# Side-chain changes in a minibinder against a bacterial VOC domain protein

The site on this bacterial VOC domain-containing protein poses a problem of mixed chemistry. Aromatic side chains on its strands and methionines on a helix lie beside loops rich in polar and acidic groups, and a 70-residue helical minibinder must accommodate both kinds of surface.

Target sequence: MKFGYTIVYVSSVADALTFYKEAFGFETRFLHESGQYGELNTGETVLAFASHAMGEMNLDGRYQKSDLNAPPLGVELAFVTDDVASSYAKAVAAGAISVKEPTAKPWGQVVAYVRAIEGSLIELCSPIGG

Starting binder sequence: SKEEARRKAERILRELEAAGPTTKEEGKKVVRKLAEKYGVPVFALNFLLLYYFGELAKEDAIELAQHFFQ

In silico complex, binder last:
């Protein structure tokens, strides 16, 4: 078994892809002009976005929509970077909402938290063991 | 190939249309059987259902479905 995809259901796929590029530097792997589905290049797995129309079709709407005006869903996307402070500043400038500022942890990581525009909880962290 | 993937999506859509589901629930059952028959993800075929029920243009649905075929 392999971890192939993370799929986030969103109100605007194109806006999500634009935000994730501007905030975190992830390039578009695939975006269909219909706005129903898109993918980012995020490394060894695919981070994807699908419309709520697909969520209705796939799941009969039986999921809680991510909403920036509510607490994040019980999922965290952790992005590893060598420069958490710079990455955090870039994400906030692109429209991410700050949750916790970059903080050096006792175990040697720097960690920050933001919310993406669709409401996902994002951790920005430095490599472990580096 | 892309050409083979497109032909597969078009064939599946013709079979979906021939089955003639009248509700989304019936359409999902047809798509599940087609997904098994052709060895493709239901996720991919649900783009064809968006077209079939008037929520997506035909060409867009075929292009989206074939993206998931090898």
């Amino acid at each position: 078994m392999k971890f192939g995809y993370t799929i986030v259901y969103v109100s605007s796929v194109a806006d999500a892809l634009t935000f994730y590029k501007e905030a975190f530097g992830f390039e578009t792997r695939f975006l269909h002009e219909s706005g129903q589905y898109g993918e980012l290049n995020t490394g060894e797995t695919v981070l994807a976005f699908a419309s709520h129309a697909m969520g209705e079709m796939n799941l009969d709407g039986r999921y809680q929509k991510s909403d920036l005006n509510a607490p994040p869903l019980g999922v965290e996307l952790a992005f590893v970077t060598d420069d958490v402070a710079s990455s955090y500043a870039k994400a906030v400038a692109a429209g991410a909402i700050s949750v916790k500022e970059p903080t050096a942890k006792p175990w040697g990581q720097v960690v920050a938290y933001v919310r993406a525009i669709e409401g996902s909880l994002i951790e920005l962290c430095s490599p472990i063991g580096g | 190939s892309k050409e083979e993937a497109r032909r597969k999506a078009e064939r599946i859509l013709r079979e979906l249309e021939a089955a003639g589901p009248t509700t989304k629930e019936e359409g999902k059952k047809v798509v599940r059987k087609l997904a098994e028959k052709y060895g493709v993800p239901v996720f991919a075929l649900n783009f064809l259902l968006l077209y079939y029920f008037g929520e997506l243009a035909k060409e867009d649905a075929i292009e989206l479905a074939q993206h998931f075929f090898q």

All structures and binding outcomes here come from computation, not experiment. Each round alters the parent, meaning the best design up to that point, and is judged against it.

## Round 1: N46Q and L49Q

Binder N46 and L49, in helix 3, both rest against target M57, and N46 hydrogen-bonds to target N58. With glutamine at both positions, the predicted call is weakened binding, and the parent stays.

The variant has no reliable modelled placement. A longer amide may misalign the hydrogen bond, or a polar group at 49 may suit methionine poorly.

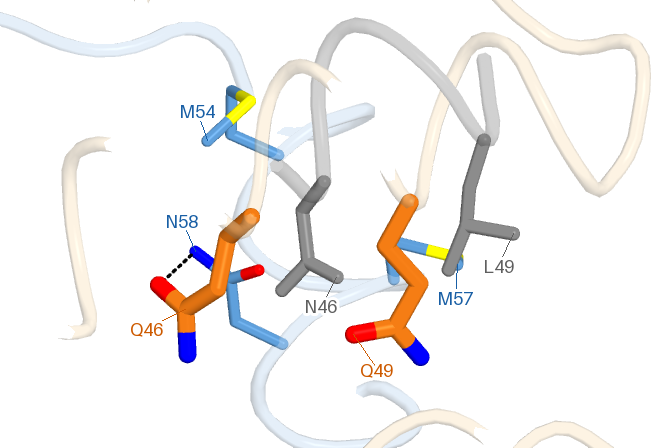
N46Q and L49Q near target M54, M57 and N58, with old side chains in gray, new ones in orange and target residues in blue. In every panel, a dashed line is a polar contact in that particular model; only those that persist from model to model count as bonds in the text.

## Round 2: D60E

Binder D60, in helix 4, touches target H32 and S34, close to the like charge of target E33. Weaker binding is computed for D60E, which is dropped.

The docking is uncertain. Glutamate keeps the charge but reaches farther, perhaps crowding the loop or approaching E33.

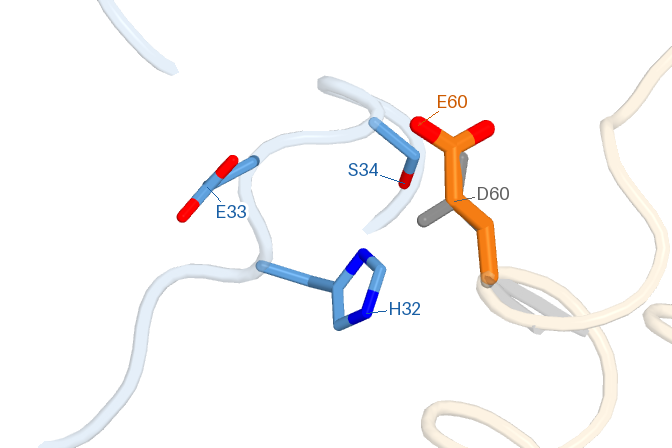
D60E beside target H32, E33 and S34.

## Round 3: K8L and K28R

Binder K8, in helix 1, has no persistent target contact. K28, in helix 2, touches target M57, hydrogen-bonds to its backbone and forms a salt bridge with target D60. The double variant is expected to gain affinity and becomes the parent.

L8 remains off the interface. R28 keeps the salt bridge and lies against target D60, giving up the M57 contacts, while binder E25 no longer sits near that aspartate. A broad guanidinium group and less repulsion could explain the gain, although K8L may contribute.

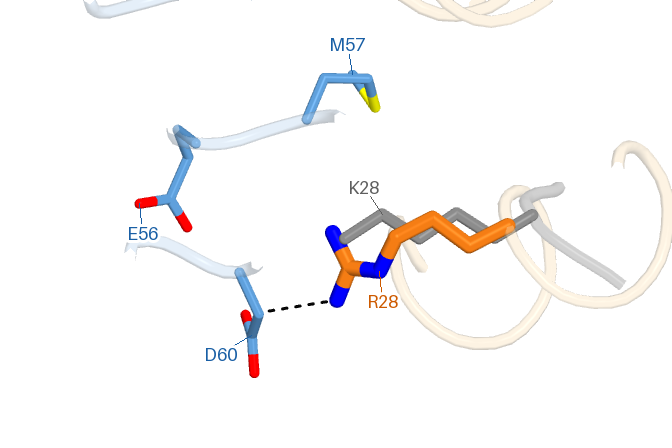
K28R with target E56, M57 and D60.

## Round 4: K2E

Binder K2, in helix 1, does not engage the target. Against the parent, K2E is predicted to tie, and it is not retained.

E2 is equally detached, which probably makes the charge reversal harmless.

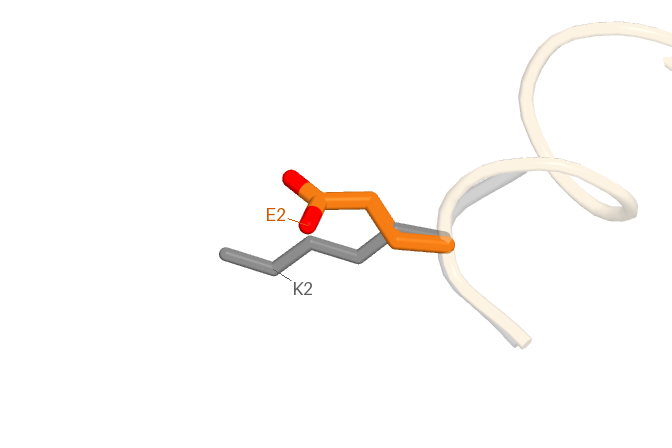
K2E, with no target residue near enough to draw.

## Round 5: L50V

Binder L50, in helix 3, nestles against target A53, M54 and M57. For L50V, modelled affinity is lower, so leucine stays.

Valine keeps the methionines but misses A53. Binder F43 also loses target M54, and binder L56 and L64 lose target Q36, suggesting that the shorter side chain loosens the surrounding fit.

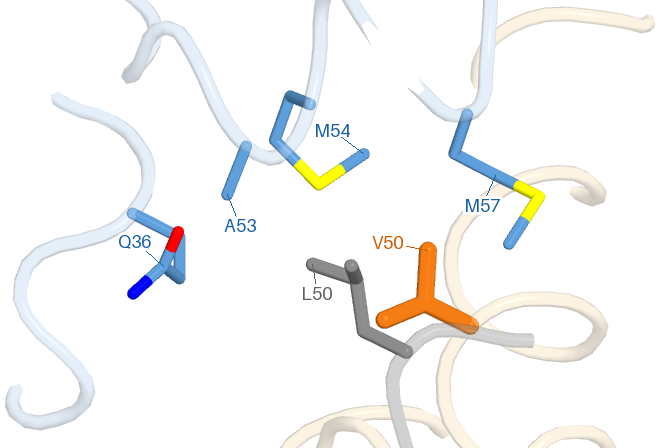
L50V among target Q36, A53, M54 and M57.

## Round 6: R28K and Q66E

Binder R28 lies against target D60 in a salt bridge, while Q66, in helix 4, has no lasting target partner. The predicted call for the pair is weakened binding, and both changes are discarded.

K28 keeps the salt bridge, touches target M57 and hydrogen-bonds to the backbone of target E56; E66 makes no contact. As in round 3, the arginine design fares better, but neither round isolates position 28.

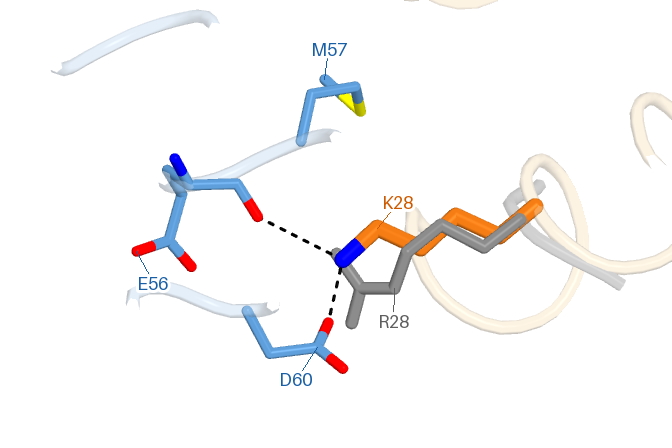
R28K with target E56, M57 and D60.

## Round 7: L64Y

Binder L64, in helix 4, sits against target H32 and Q36. Much weaker binding is computed for L64Y, and the parent stands.

No dependable arrangement of the complex emerges. A rigid phenol ring may be too large for the space beside this loop.

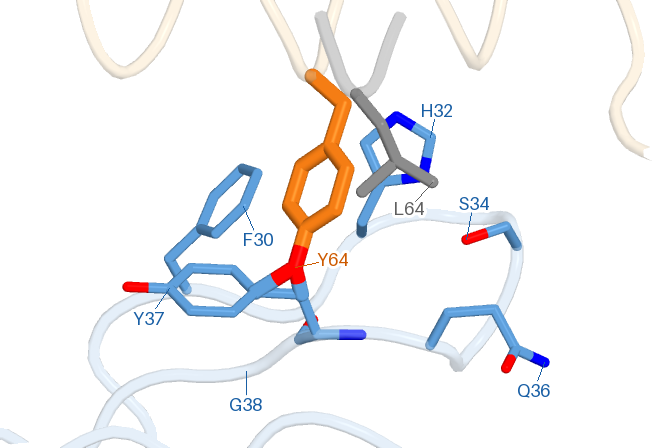
L64Y near target F30, H32, S34, Q36, Y37 and G38.

## Round 8: E10Q

Binder E10, in helix 1, lies clear of the target. The E10Q variant is expected to keep the parent's affinity and is set aside.

Q10 also finds no partner, so this charge appears unimportant for binding.

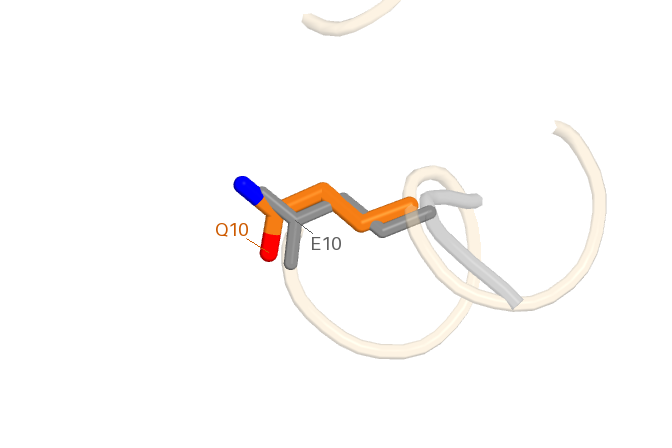
E10Q, with no target residue within drawing range.

## Round 9: F47Y and L49E

In helix 3, binder F47 meets target Q36, Y37 and M54, and L49 covers target M57. Against the parent, the pair is predicted to lose heavily and is rejected.

The variant cannot be placed with confidence. Both changes bring polar oxygens to largely nonpolar contacts, where shedding water could be costly, but their effects cannot be separated.

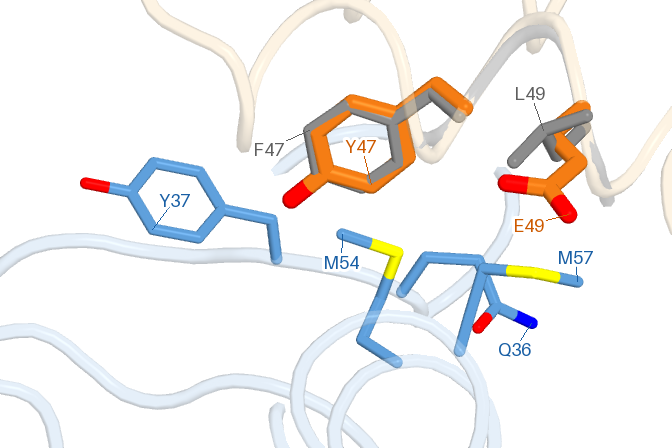
F47Y and L49E laid onto the parent's pose, with target Q36, Y37, M54 and M57.

## Round 10: L64I

Isoleucine replaces binder L64, the neighbour of target H32 and Q36. For L64I, modelled affinity is about steady, and leucine is kept.

I64 holds H32 and trades Q36 for target Y37. Binder H67 gains packing with target E39, while R28 loses packing with target D60. Taken with round 7, this suggests that the position accepts aliphatic side chains of leucine's size.

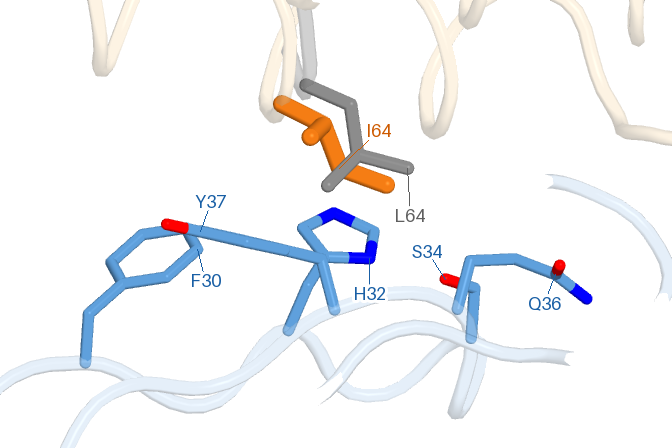
L64I near target F30, H32, S34, Q36 and Y37.

## Round 11: E36R and L48F

Neither binder E36, in helix 2, nor L48, in helix 3, consistently touches the target. The predicted call for the pair is improved binding, and both changes are carried forward.

R36 and F48 also stay off the interface, while binder N46 loses target M57 and binder L56 loses target Q36. These contacts do not explain the gain. Altered internal packing or a more positive charge facing an acidic target might contribute.

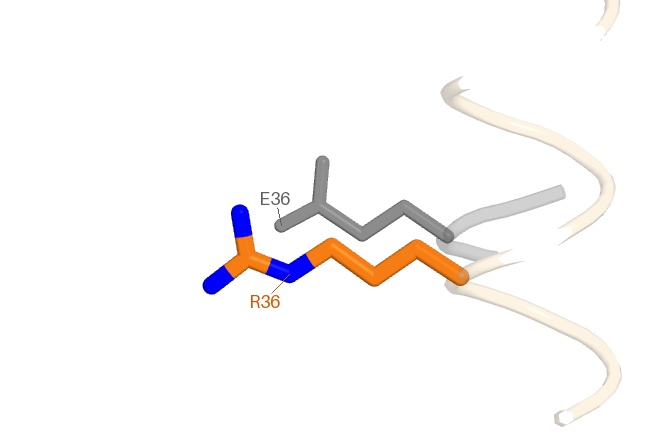
E36R, with no target residue close enough to show.

## Round 12: K29R

Binder K29, in helix 2, has no regular target contact. Essentially unaltered binding is computed for K29R, which is not adopted.

R29 preserves the charge and likewise reaches no partner, consistent with the tie.

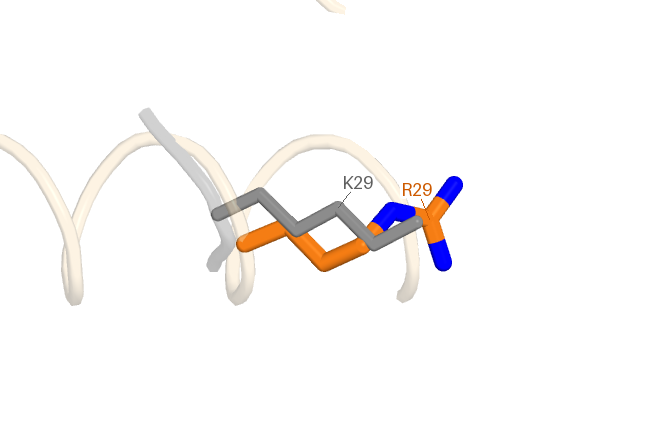
K29R, with no target residue nearby to draw.

## Round 13: P41F

Binder P41, in the loop before helix 3, makes no sustained contact with the target. The P41F variant is expected to gain affinity and becomes the parent.

F41 reaches Y5 on a target strand, and binder F43 exchanges target N58 for A50. The new ring probably extends the nonpolar interface across the sheet.

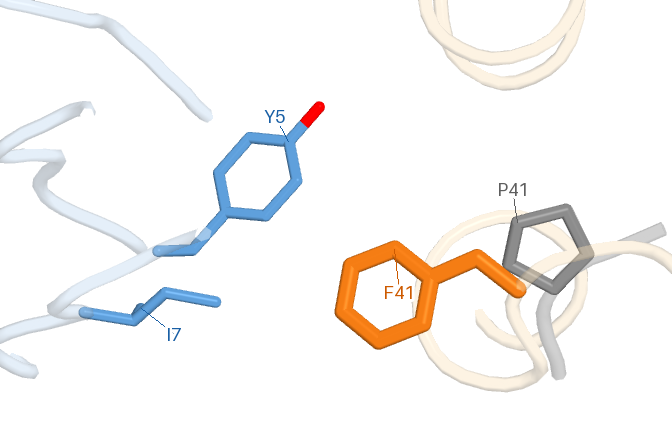
P41F beside target Y5 and I7.

## Round 14: F43T and N46T

In helix 3, binder F43 spans target I7, Y9, Y37, A50 and M54. N46 touches target M54 and N58, hydrogen-bonding to the latter. Against the parent, the double threonine variant is predicted to lose by a wide margin and is dropped.

T43 only grazes I7, M54 and N58, and binder F47 loses target Q36. T46 preserves its predecessor's contacts and adds target M57. The missing ring is therefore the likelier cause, though it is not tested alone.

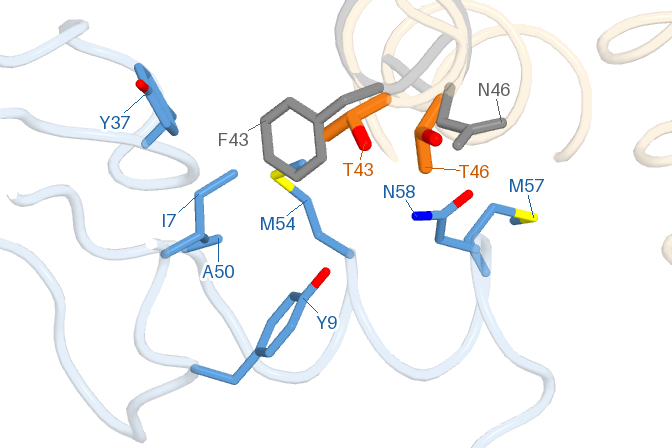
F43T and N46T with target I7, Y9, Y37, A50, M54, M57 and N58.

## Round 15: F41H and E55A

Binder F41 leans on target Y5, while E55, in a loop, brushes target A53 and M57. For this pair, modelled affinity is far lower, and the parent remains.

Neither replacement holds a target contact. Binder F43 shifts from target A50 back to N58, and F47 loses target Q36. The more polar histidine may undo the packing gained in round 13, but E55A could share responsibility.

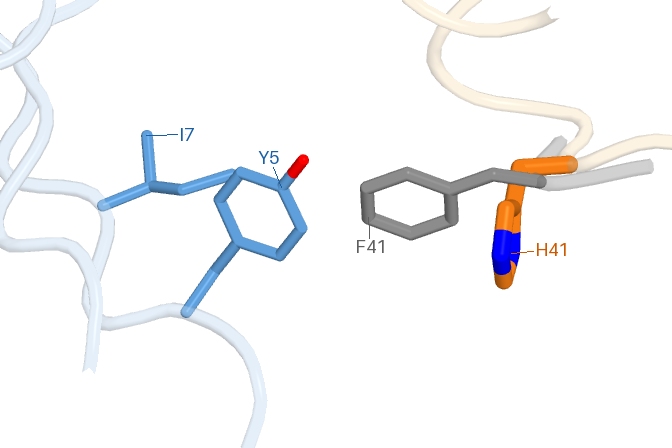
F41H beside target Y5 and I7.

## Round 16: F41L and F47L

Leucines replace binder F41, which meets target Y5, and F47, which meets target Q36, Y37 and M54. The predicted call is greatly weakened binding, so both rings stay.

L41 scarcely reaches Y5, and L47 retains only M54. Binder L50 loses target Q36, although L64 gains target F30. Hydrophobicity without a ring's reach and flat face appears insufficient at one or both positions.

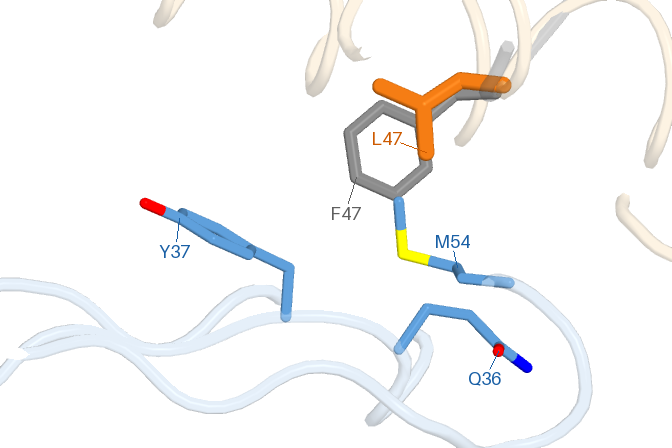
F47L with target Q36, Y37 and M54.

## The final design

The best design is the round 13 variant, carrying K8L, K28R, E36R, P41F and L48F. It is predicted to bind far better than the start, with a confidently modelled interface.

Final binder sequence: SKEEARRLAERILRELEAAGPTTKEEGRKVVRKLARKYGVFVFALNFFLLYYFGELAKEDAIELAQHFFQ

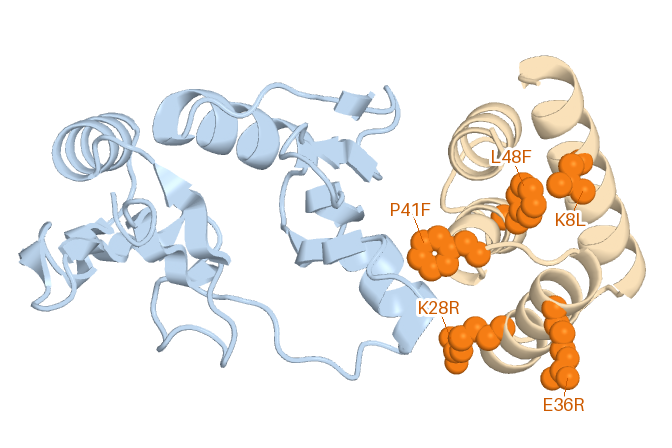
The final complex, with the target in pale blue, the binder in pale orange and side chains differing from the start as orange spheres.

## What the predictions favor

The predictions favor a nonpolar centre, with binder phenylalanines at 41 against target Y5, at 43 across I7, Y9, Y37, A50 and M54, and at 47 against Q36, Y37 and M54. Binder L50 supplies the reach to target A53 and joins L49 and F53 over target M57. Position 64 suits leucine or isoleucine beside target H32.

Around this centre, the favored design keeps binder N46 hydrogen-bonded to target N58, E63 to H32 and H67 to E39, though the last two are never varied. Binder position 60 prefers aspartate to glutamate. Arginine is tentatively favored at 28, where it finally lies against target D60 and hydrogen-bonds to the M57 backbone.

The predictions argue against valine at 50, tyrosine at 64, and combinations that shrink the central rings or make the nonpolar contacts polar. The single changes at noncontacting positions 2, 10 and 29 offer no computed benefit.